# Mutations in a minibinder against an AbiEii/AbiGii family toxin

The target is a nucleotidyl transferase of the AbiEii/AbiGii toxin family, from Actinomycetota. Its site consists mostly of loop, with neighboring helix and strand residues.

Target sequence: MVELVPYRPDEILEVLERHNVLYVVIGGFAAELRGSPYVTRDVDVTPARTRENFTRLAASLRELDAKLRVADMDEPLAIPLDERTFGQGTTWTFVTKHGYLDIALLPDGTRGYDDLKRSATHEQITDSVTIMVAALADVIRSKEAAGREKDRAVLPILRQVLERSRLKDRDDYGMEL

Starting binder, 63 residues: DKEKELKKAVAYLKIFYPEVYKELLSKGYKDIFNPEAFEEFRKFLKKKYPDVYEELVEFLKKQ

Predicted structure:
């Protein structure tokens, strides 16, 4: 058992879906769903940037008992969670009762939700949870734009995964979710 | 203890009032994790941004 923070991504995403949050799953979790051999312990999402959607997201975070992870602090910070939470800034790192949830409004190399949604597809991850997941090509483009050392380290493998998937039929026989 | 409270105050300003936070940095409050600097920080906020100051005080009380 991870003694401090659980990893139940399906539980996090179930809450987001039940609150009708508009978002696209991105980052390492998206890559994993697209066939990456690397696993992650974070759920990363890009929500739509509307006041209504931020209200829904805030309600989800309240149900998840979300607290903000702050550098150099031992304890997460219990900030107000309402539509103004996302009014300034582009990224938030939360710890929730079901694990880590990161919000990125404008992942590097993208124009955010509307951009990512164009190639995103619905993927069923449990019997009852279906989510929108970024295309692997978009995850790769975002990591290329970010240019961090850790991004450069995984990009060759992700490109191989993408190439392999394109050599198959256009019908996607990938991970059943 | 005062260091923890200061960290919470700084985090709050960065999230909800980033322009006020940037102004504090530009005025030479580079080490806002310094408790002695905290009093000058409070005086600045209370004088120039009293609404922000009151909101911050309420936030810290709830912690």
């Amino acid at each position: 058992m991870v003694e401090l923070v659980p990893y139940r991504p399906d539980e996090i995403l179930e809450v987001l879906e039940r609150h009708n949050v508009l978002y696209v799953v991105i980052g390492g979790f998206a890559a994993e769903l697209r066939g990456s051999p690397y696993v992650t312990r974070d759920v990363d999402v890009t929500p739509a940037r509307t006041r209504e959607n931020f209200t829904r997201l805030a309600a989800s975070l309240r149900e998840l008992d979300a607290k903000l992870r702050v550098a150099d602090m031992d304890e997460p910070l219990a900030i107000p969670l309402d539509e103004r939470t996302f009014g300034q800034g582009t990224t938030w790192t939360f710890v929730t009762k079901h694990g880590y949830l990161d919000i990125a409004l404008l992942p590097d190399g993208t124009r955010g939700y509307d951009d990512l949604k164009r190639s995103a597809t619905h993927e069923q991850i449990t019997d009852s949870v279906t989510i929108m997941v970024a295309a692997l090509a978009d995850v790769i483009r975002s990591k290329e734009a970010a240019g961090r050392e850790k991004d450069r380290a995984v990009l060759p493998i992700l490109r191989q995964v993408l190439e392999r998937s394109r050599l198959k039929d256009r019908d996607d026989y990938g991970m059943e979710l | 203890d005062k260091e923890k409270e200061l960290k919470k105050a700084v985090a709050y300003l960065k999230i909800f009032y980033p322009e006020v936070y940037k102004e504090l940095l530009s005025k030479g409050y580079k080490d806002i994790f310094n408790p002695e600097a905290f009093e000058e920080f409070r005086k600045f906020l209370k004088k120039k941004y009293p609404d922000v100051y009151e909101e911050l005080v309420e936030f810290l009380k709830k912690q």

The target offers nonpolar side chains at L68, V70, M73, L77, I79 and P80, alongside polar R84, T85 and Q88. The starting binder meets them mainly through helices 1 and 4. All structures and changes in binding described here are computed, and none is measured. Each round mutates the parent sequence, meaning the best design so far.

## Round 1: Y12->F

With Y12->F, predicted binding improves. This helix 1 residue rests against target P80 with or without its hydroxyl, while binder A11 and I15 lose their contacts with target V70 and L68. The contacts do not explain the gain, although a less polar ring may suit proline. F12 is carried forward.

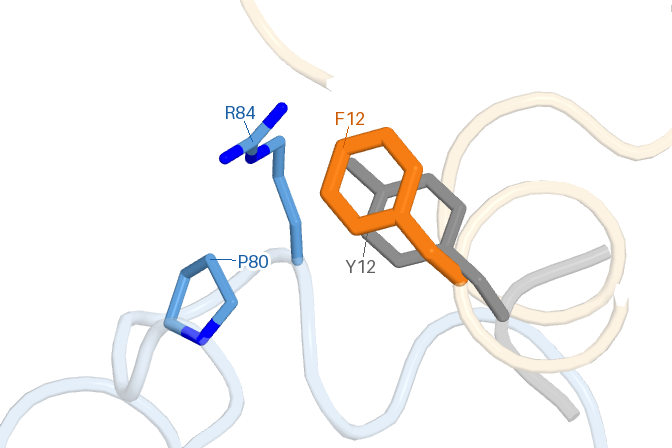
Y12->F near target P80 and R84, with the old side chain gray, the new one orange and target residues blue. These views use one predicted model apiece and draw its polar contacts as dashes; the text goes by what most predictions agree on, which may be fewer bonds.

## Round 2: F59->Y

In the F59->Y variant, predicted recognition of the target is far poorer than in the parent sequence. F59, on helix 4, lies against target L77, I79 and P80, whereas the variant cannot be placed reliably. Burying a hydroxyl among these nonpolar groups is plausibly costly. F59 stays.

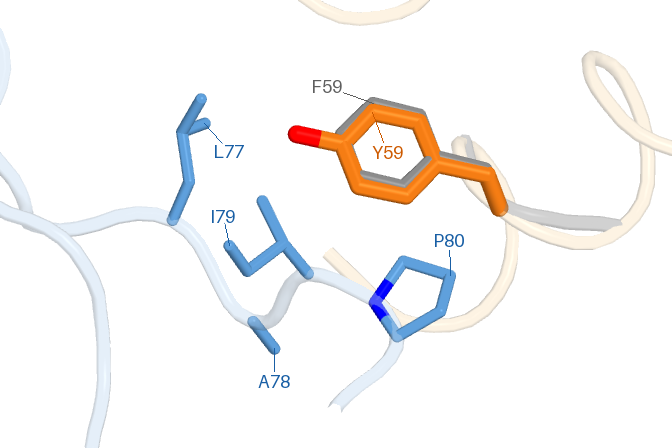
F59->Y overlaid on the parent pose, with target L77, A78, I79 and P80.

## Round 3: E55->W

When E55->W is modeled, the complex is destabilized. E55, on helix 4, forms a salt bridge with target R84. The variant's position is uncertain, but tryptophan cannot supply the negative charge, a likely reason for the decline. The mutation is dropped.

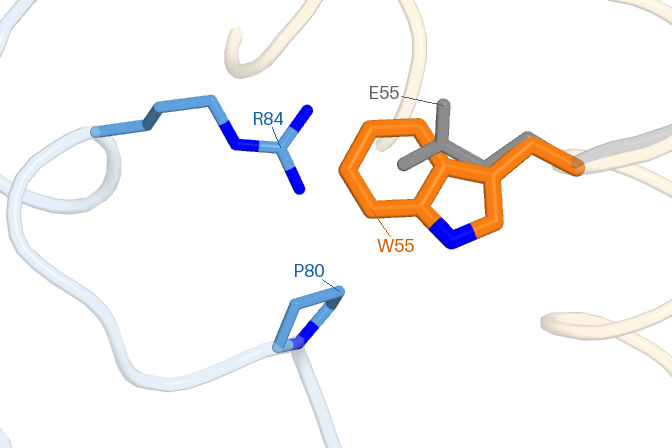
E55->W overlaid on the parent pose, beside target P80 and R84.

## Round 4: F16->M

F16->M yields what is predicted to be a better binder than the parent sequence. On helix 1, F16 touches target I79, P80 and R84, and methionine keeps P80 and R84. Binder I15 now reaches I79, and binder Y17 gains a hydrogen bond to R84. The flexible side chain may let its neighbors settle against the target. M16 is adopted.

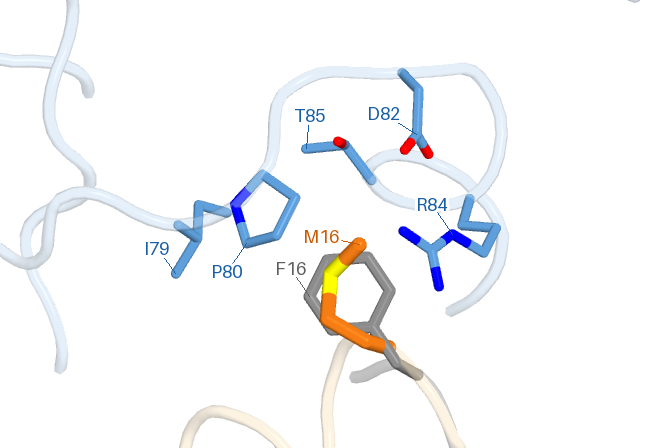
F16->M among target I79, P80, D82, R84 and T85.

## Round 5: K8->L/I15->L/Q63->I

Computed binding after K8->L/I15->L/Q63->I is far worse than that of the parent sequence. In the parent, helix 1 sets K8 against target M73 and L77, and I15 against I79, while the binder's terminal Q63 hydrogen-bonds to the backbone of target A78. No dependable arrangement emerges for the variant. An isoleucine side chain cannot make such a bond, but no single mutation can be blamed. All are discarded.

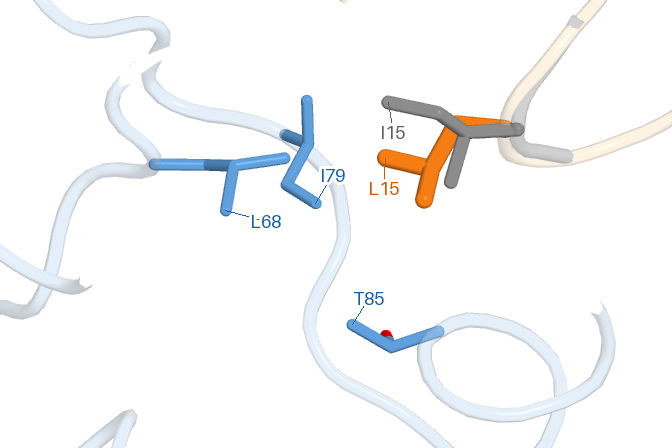
I15->L overlaid on the parent pose, with target L68, I79 and T85.

## Round 6: Q63->Y

Q63->Y is expected to leave the binder holding the target far less tightly. Glutamine both touches target A78 and bonds to its backbone, and with tyrosine the binding mode becomes unclear. A rigid ring probably cannot reproduce the reach and geometry of the amide. Q63 is retained.

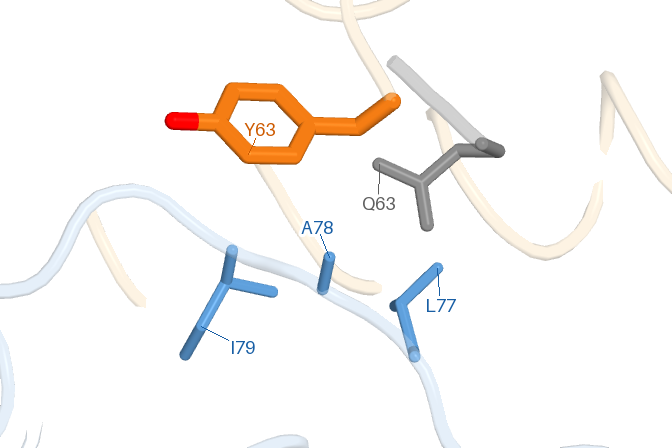
Q63->Y near target L77, A78 and I79.

## Round 7: M16->F/F33->Y/F59->Y

With M16->F/F33->Y/F59->Y, predicted binding suffers severely. The set reverses round 4 beside target P80 and R84, alters a binder loop residue with no lasting target contact, and again adds a hydroxyl at position 59. The new contacts cannot be assigned. Earlier rounds cast suspicion on positions 16 and 59, though their shares are unresolved. The parent sequence stands.

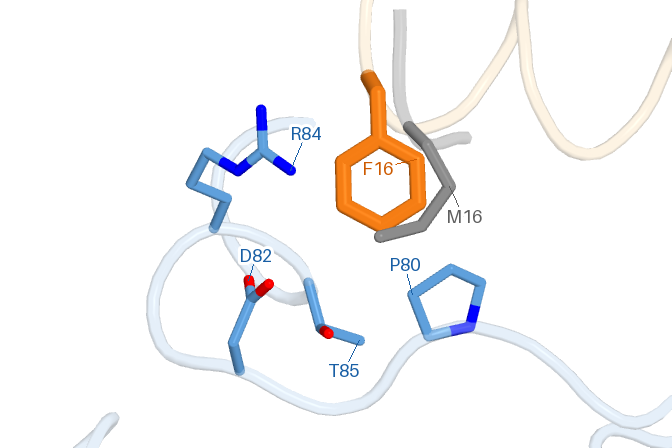
M16->F beside target P80, D82, R84 and T85.

## Round 8: F59->Y

In the F59->Y variant, now on the M16 background, modeled recognition is again far poorer than in the parent sequence. Phenylalanine covers target L77 through P80, while tyrosine gives no trustworthy complex. The repeat supports the inference that this patch disfavors a polar tip. F59 remains.

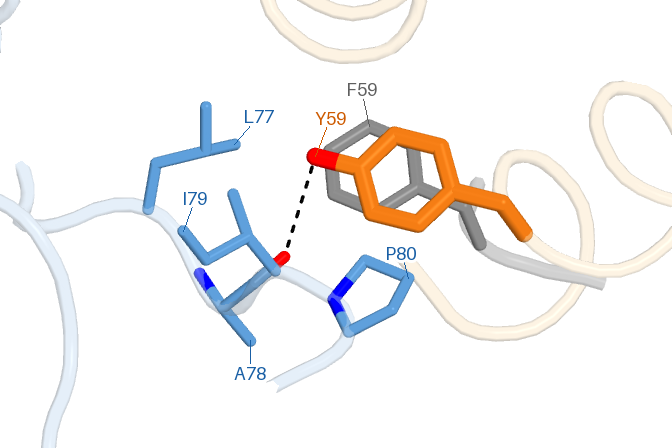
F59->Y with target L77, A78, I79 and P80.

## Round 9: E55->N

When E55->N is modeled, the complex is strongly destabilized. Neutral, shorter asparagine cannot preserve the salt bridge to target R84, and the binder finds no well-defined position. Together with round 3, this suggests that neither bulk nor polarity replaces glutamate's charge and reach. E55 is kept.

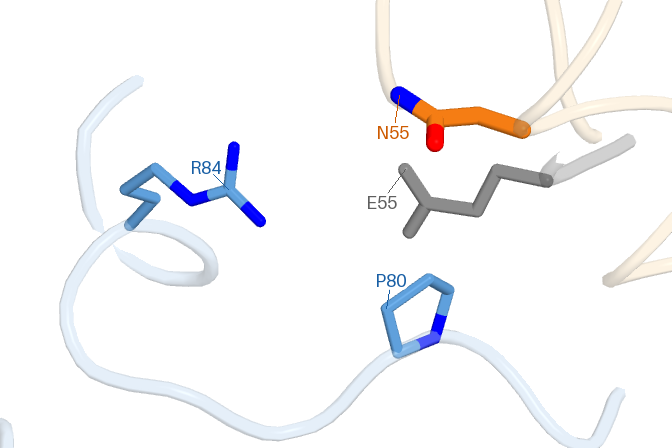
E55->N beside target P80 and R84.

## Round 10: K7->Q/K8->R/F59->Y

K7->Q/K8->R/F59->Y gives a design predicted to bind far more poorly than the parent sequence. Beforehand, K7 on helix 1 only grazes target D72 and M73, K8 leans on M73 and L77, and F59 covers L77 through P80. Afterward, the interface is undetermined. F59->Y could account for the loss alone, so little is learned about the lysines. None of the mutations is kept.

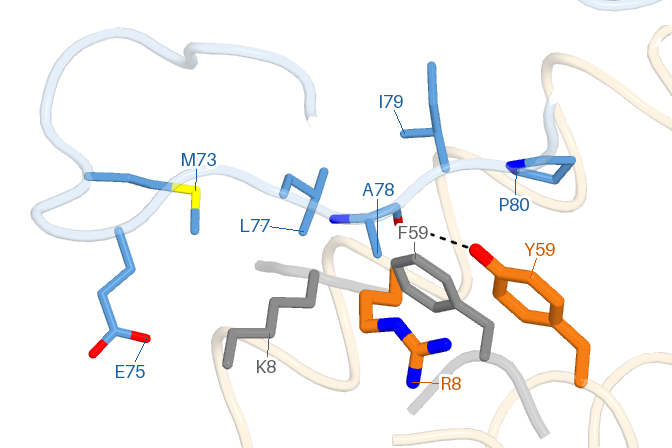
F59->Y and K8->R with target M73, E75 and L77 through P80.

## Round 11: M16->W/F59->E/Q63->L

Predicted binding after M16->W/F59->E/Q63->L is much worse than that of the parent sequence. The mutations add bulk where the parent meets target P80 and R84, introduce charge opposite L77 and I79, and remove the amide beside A78. Each could hurt, but they are not separated, and the variant has no reliable placement. The set is rejected.

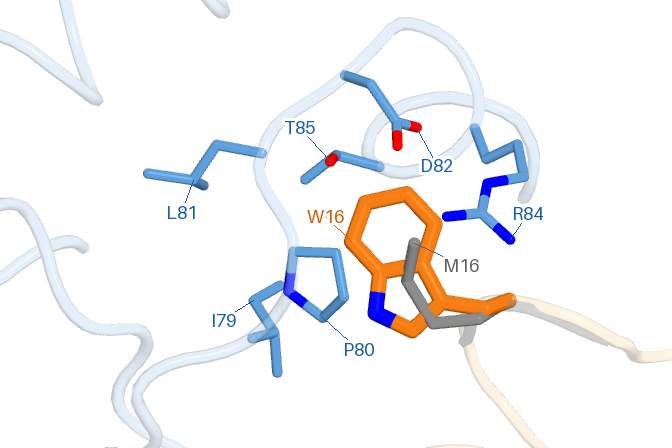
M16->W overlaid on the parent pose, with target I79 through D82, R84 and T85.

## Round 12: M16->K

By prediction, M16->K leaves the binder attached far less tightly. Methionine nestles against target P80 and R84, whereas the lysine variant lacks a convincing fit. Lysine is similarly flexible, so its positive charge near R84 is the likely problem. M16 stays.

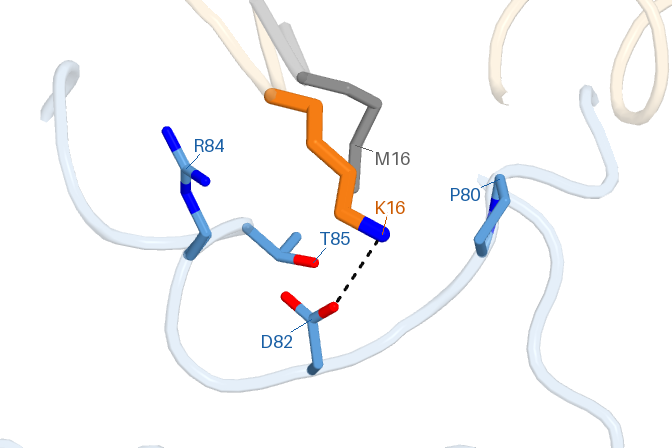
M16->K near target P80, D82, R84 and T85.

## Round 13: A11->R

With A11->R, computed binding suffers greatly. A11, on helix 1, just brushes target M73 and L77, and no contacts can be trusted for arginine. A long, charged side chain probably fits poorly against this nonpolar stretch. The mutation is set aside.

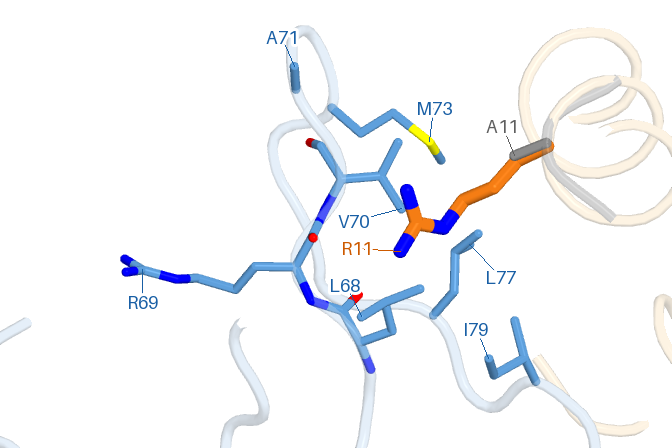
A11->R overlaid on the parent pose, with target L68 through A71, M73, L77 and I79.

## Round 14: I15->M/M16->Y/F59->M

In the I15->M/M16->Y/F59->M variant, predicted recognition is improved over the parent sequence. Binder position 15 extends from target I79 to L68 and T85 as well. Y16 keeps P80 and R84, adds I79 and T85, and hydrogen-bonds to T85 and the P80 backbone. M59 holds I79 and P80 but gives up L77 and A78.

The tyrosine hydroxyl finds polar partners here, which may be what it lacks at position 59. The gain nevertheless belongs to the combination, and all three mutations go forward.

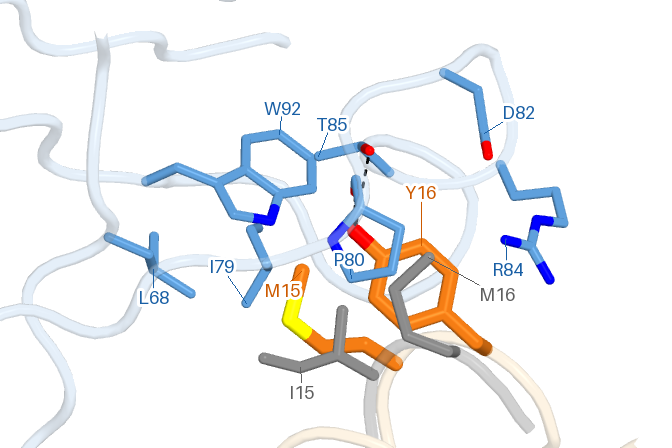
M16->Y and I15->M with target L68, I79, P80, R84, T85 and W92.

## Round 15: A11->V/M15->L/K47->E

When A11->V/M15->L/K47->E is modeled, the complex is stabilized. A11 by now touches target V70, and valine adds L77. Where M15 presses on target L68, I79 and T85, leucine only skims these and nearby residues. Position 47, on binder helix 3, has no persistent target contact in either form. Better nonpolar filling by valine is plausible, but is not tested alone. All three mutations enter the parent sequence.

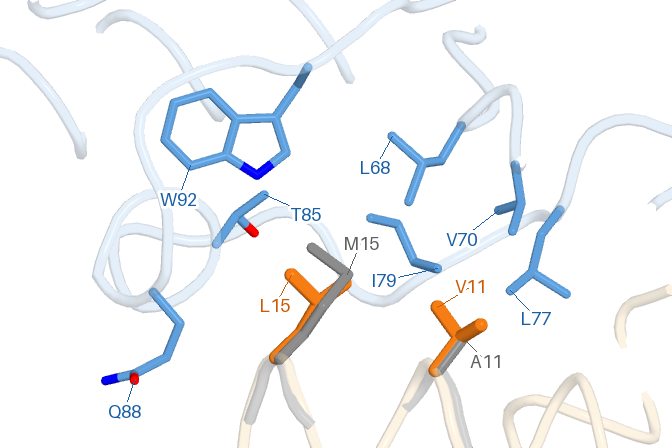
M15->L and A11->V with target L68, V70, L77, I79, T85, Q88 and W92.

## Round 16: Y16->L

Y16->L is predicted to make a poorer binder than the parent sequence. Leucine still meets target P80 and R84, but loses the T85 contact and the hydrogen bonds to T85 and the P80 backbone. This single mutation suggests that tyrosine's reach and hydroxyl contribute beyond nonpolar contact. Y16 is retained.

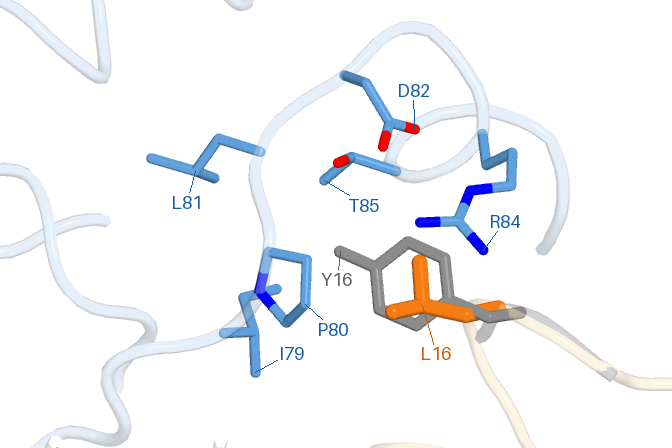
Y16->L among target I79 through D82, R84 and T85.

## Round 17: L15->Q

Modeled binding after L15->Q is far worse than that of the parent sequence. Leucine lightly touches a surface that includes target L68, I79 and W92. With glutamine, the binder sits differently, and residue 15 contacts V70 and hydrogen-bonds to the backbone of target R69 and A71. The amide may be ill suited to the original, partly nonpolar setting, and its new bonds apparently do not compensate. L15 stays.

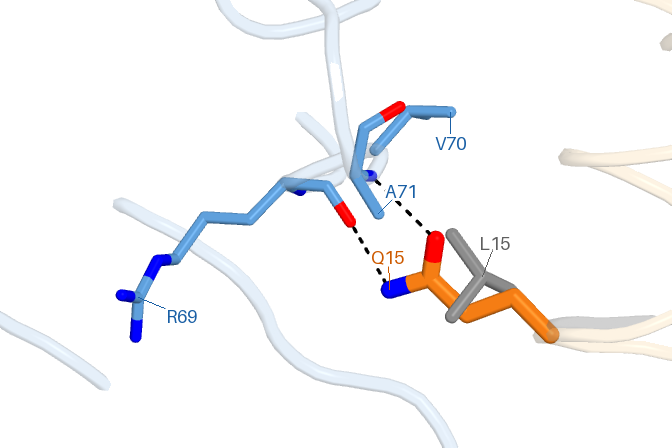
L15->Q with target R69, V70 and A71, the parent binder overlaid on the new pose.

## Round 18: K7->I/K62->L/Q63->L

K7->I/K62->L/Q63->L is expected to leave the binder gripping the target much less tightly. Position 7 trades a glancing touch on target D72 for contact with M73. K62, on helix 4, and Q63 both lose target A78 on becoming leucine, including the backbone hydrogen bond from Q63. Binder F12 also loses P80, and M59 loses I79. Releasing the terminus may loosen the wider interface, though the mutations are not separated. They are discarded.

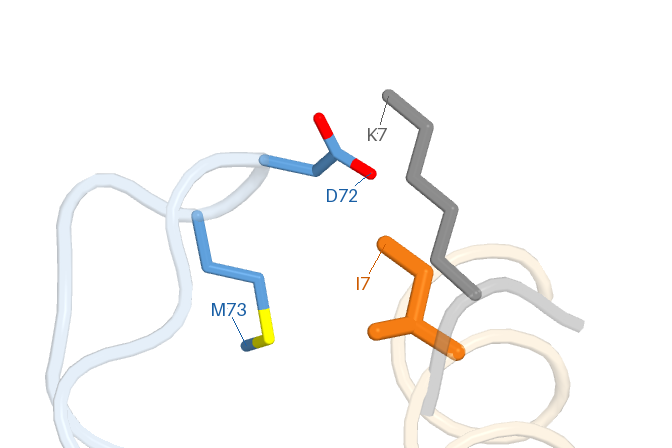
K7->I beside target D72 and M73.

## The resulting design and the target's preferences

The best design comes from round 15 and is predicted to bind far better than the start, from which it differs by A11->V/Y12->F/I15->L/F16->Y/K47->E/F59->M.

Final binder: DKEKELKKAVVFLKLYYPEVYKELLSKGYKDIFNPEAFEEFRKFLKEKYPDVYEELVEMLKKQ

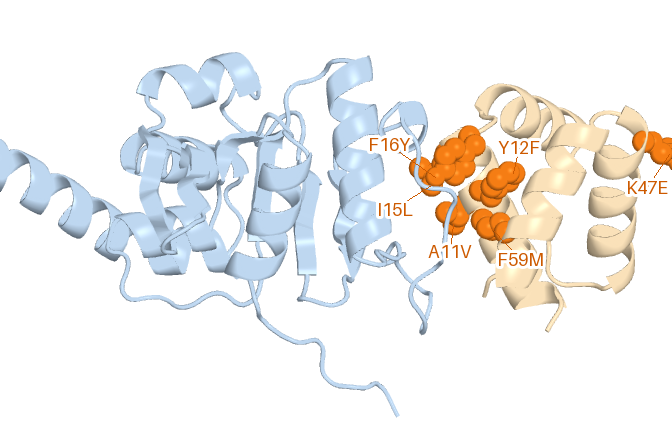
The final complex, with the target pale blue, the binder pale orange and side chains that differ from the start as orange spheres.

The predictions favor nonpolar coverage of the target loop: compact binder V11 against V70 and L77, F12 against P80, and methionine or phenylalanine at 59 against I79 and P80. Binder position 15 prefers leucine to glutamine despite its light contact. Binder K8 against target M73 and L77, and P18 against Q88, add packing, although neither is tested alone.

Around this core, the predictions favor polar groups with specific partners. Binder Y16 bonds to target T85 and the P80 backbone, E55 and Y17 engage R84, and Q63 holds the A78 backbone. They disfavor arginine at binder position 11, lysine at 16, tyrosine at 59, removal of the charge at 55, and replacement of the amide at 63.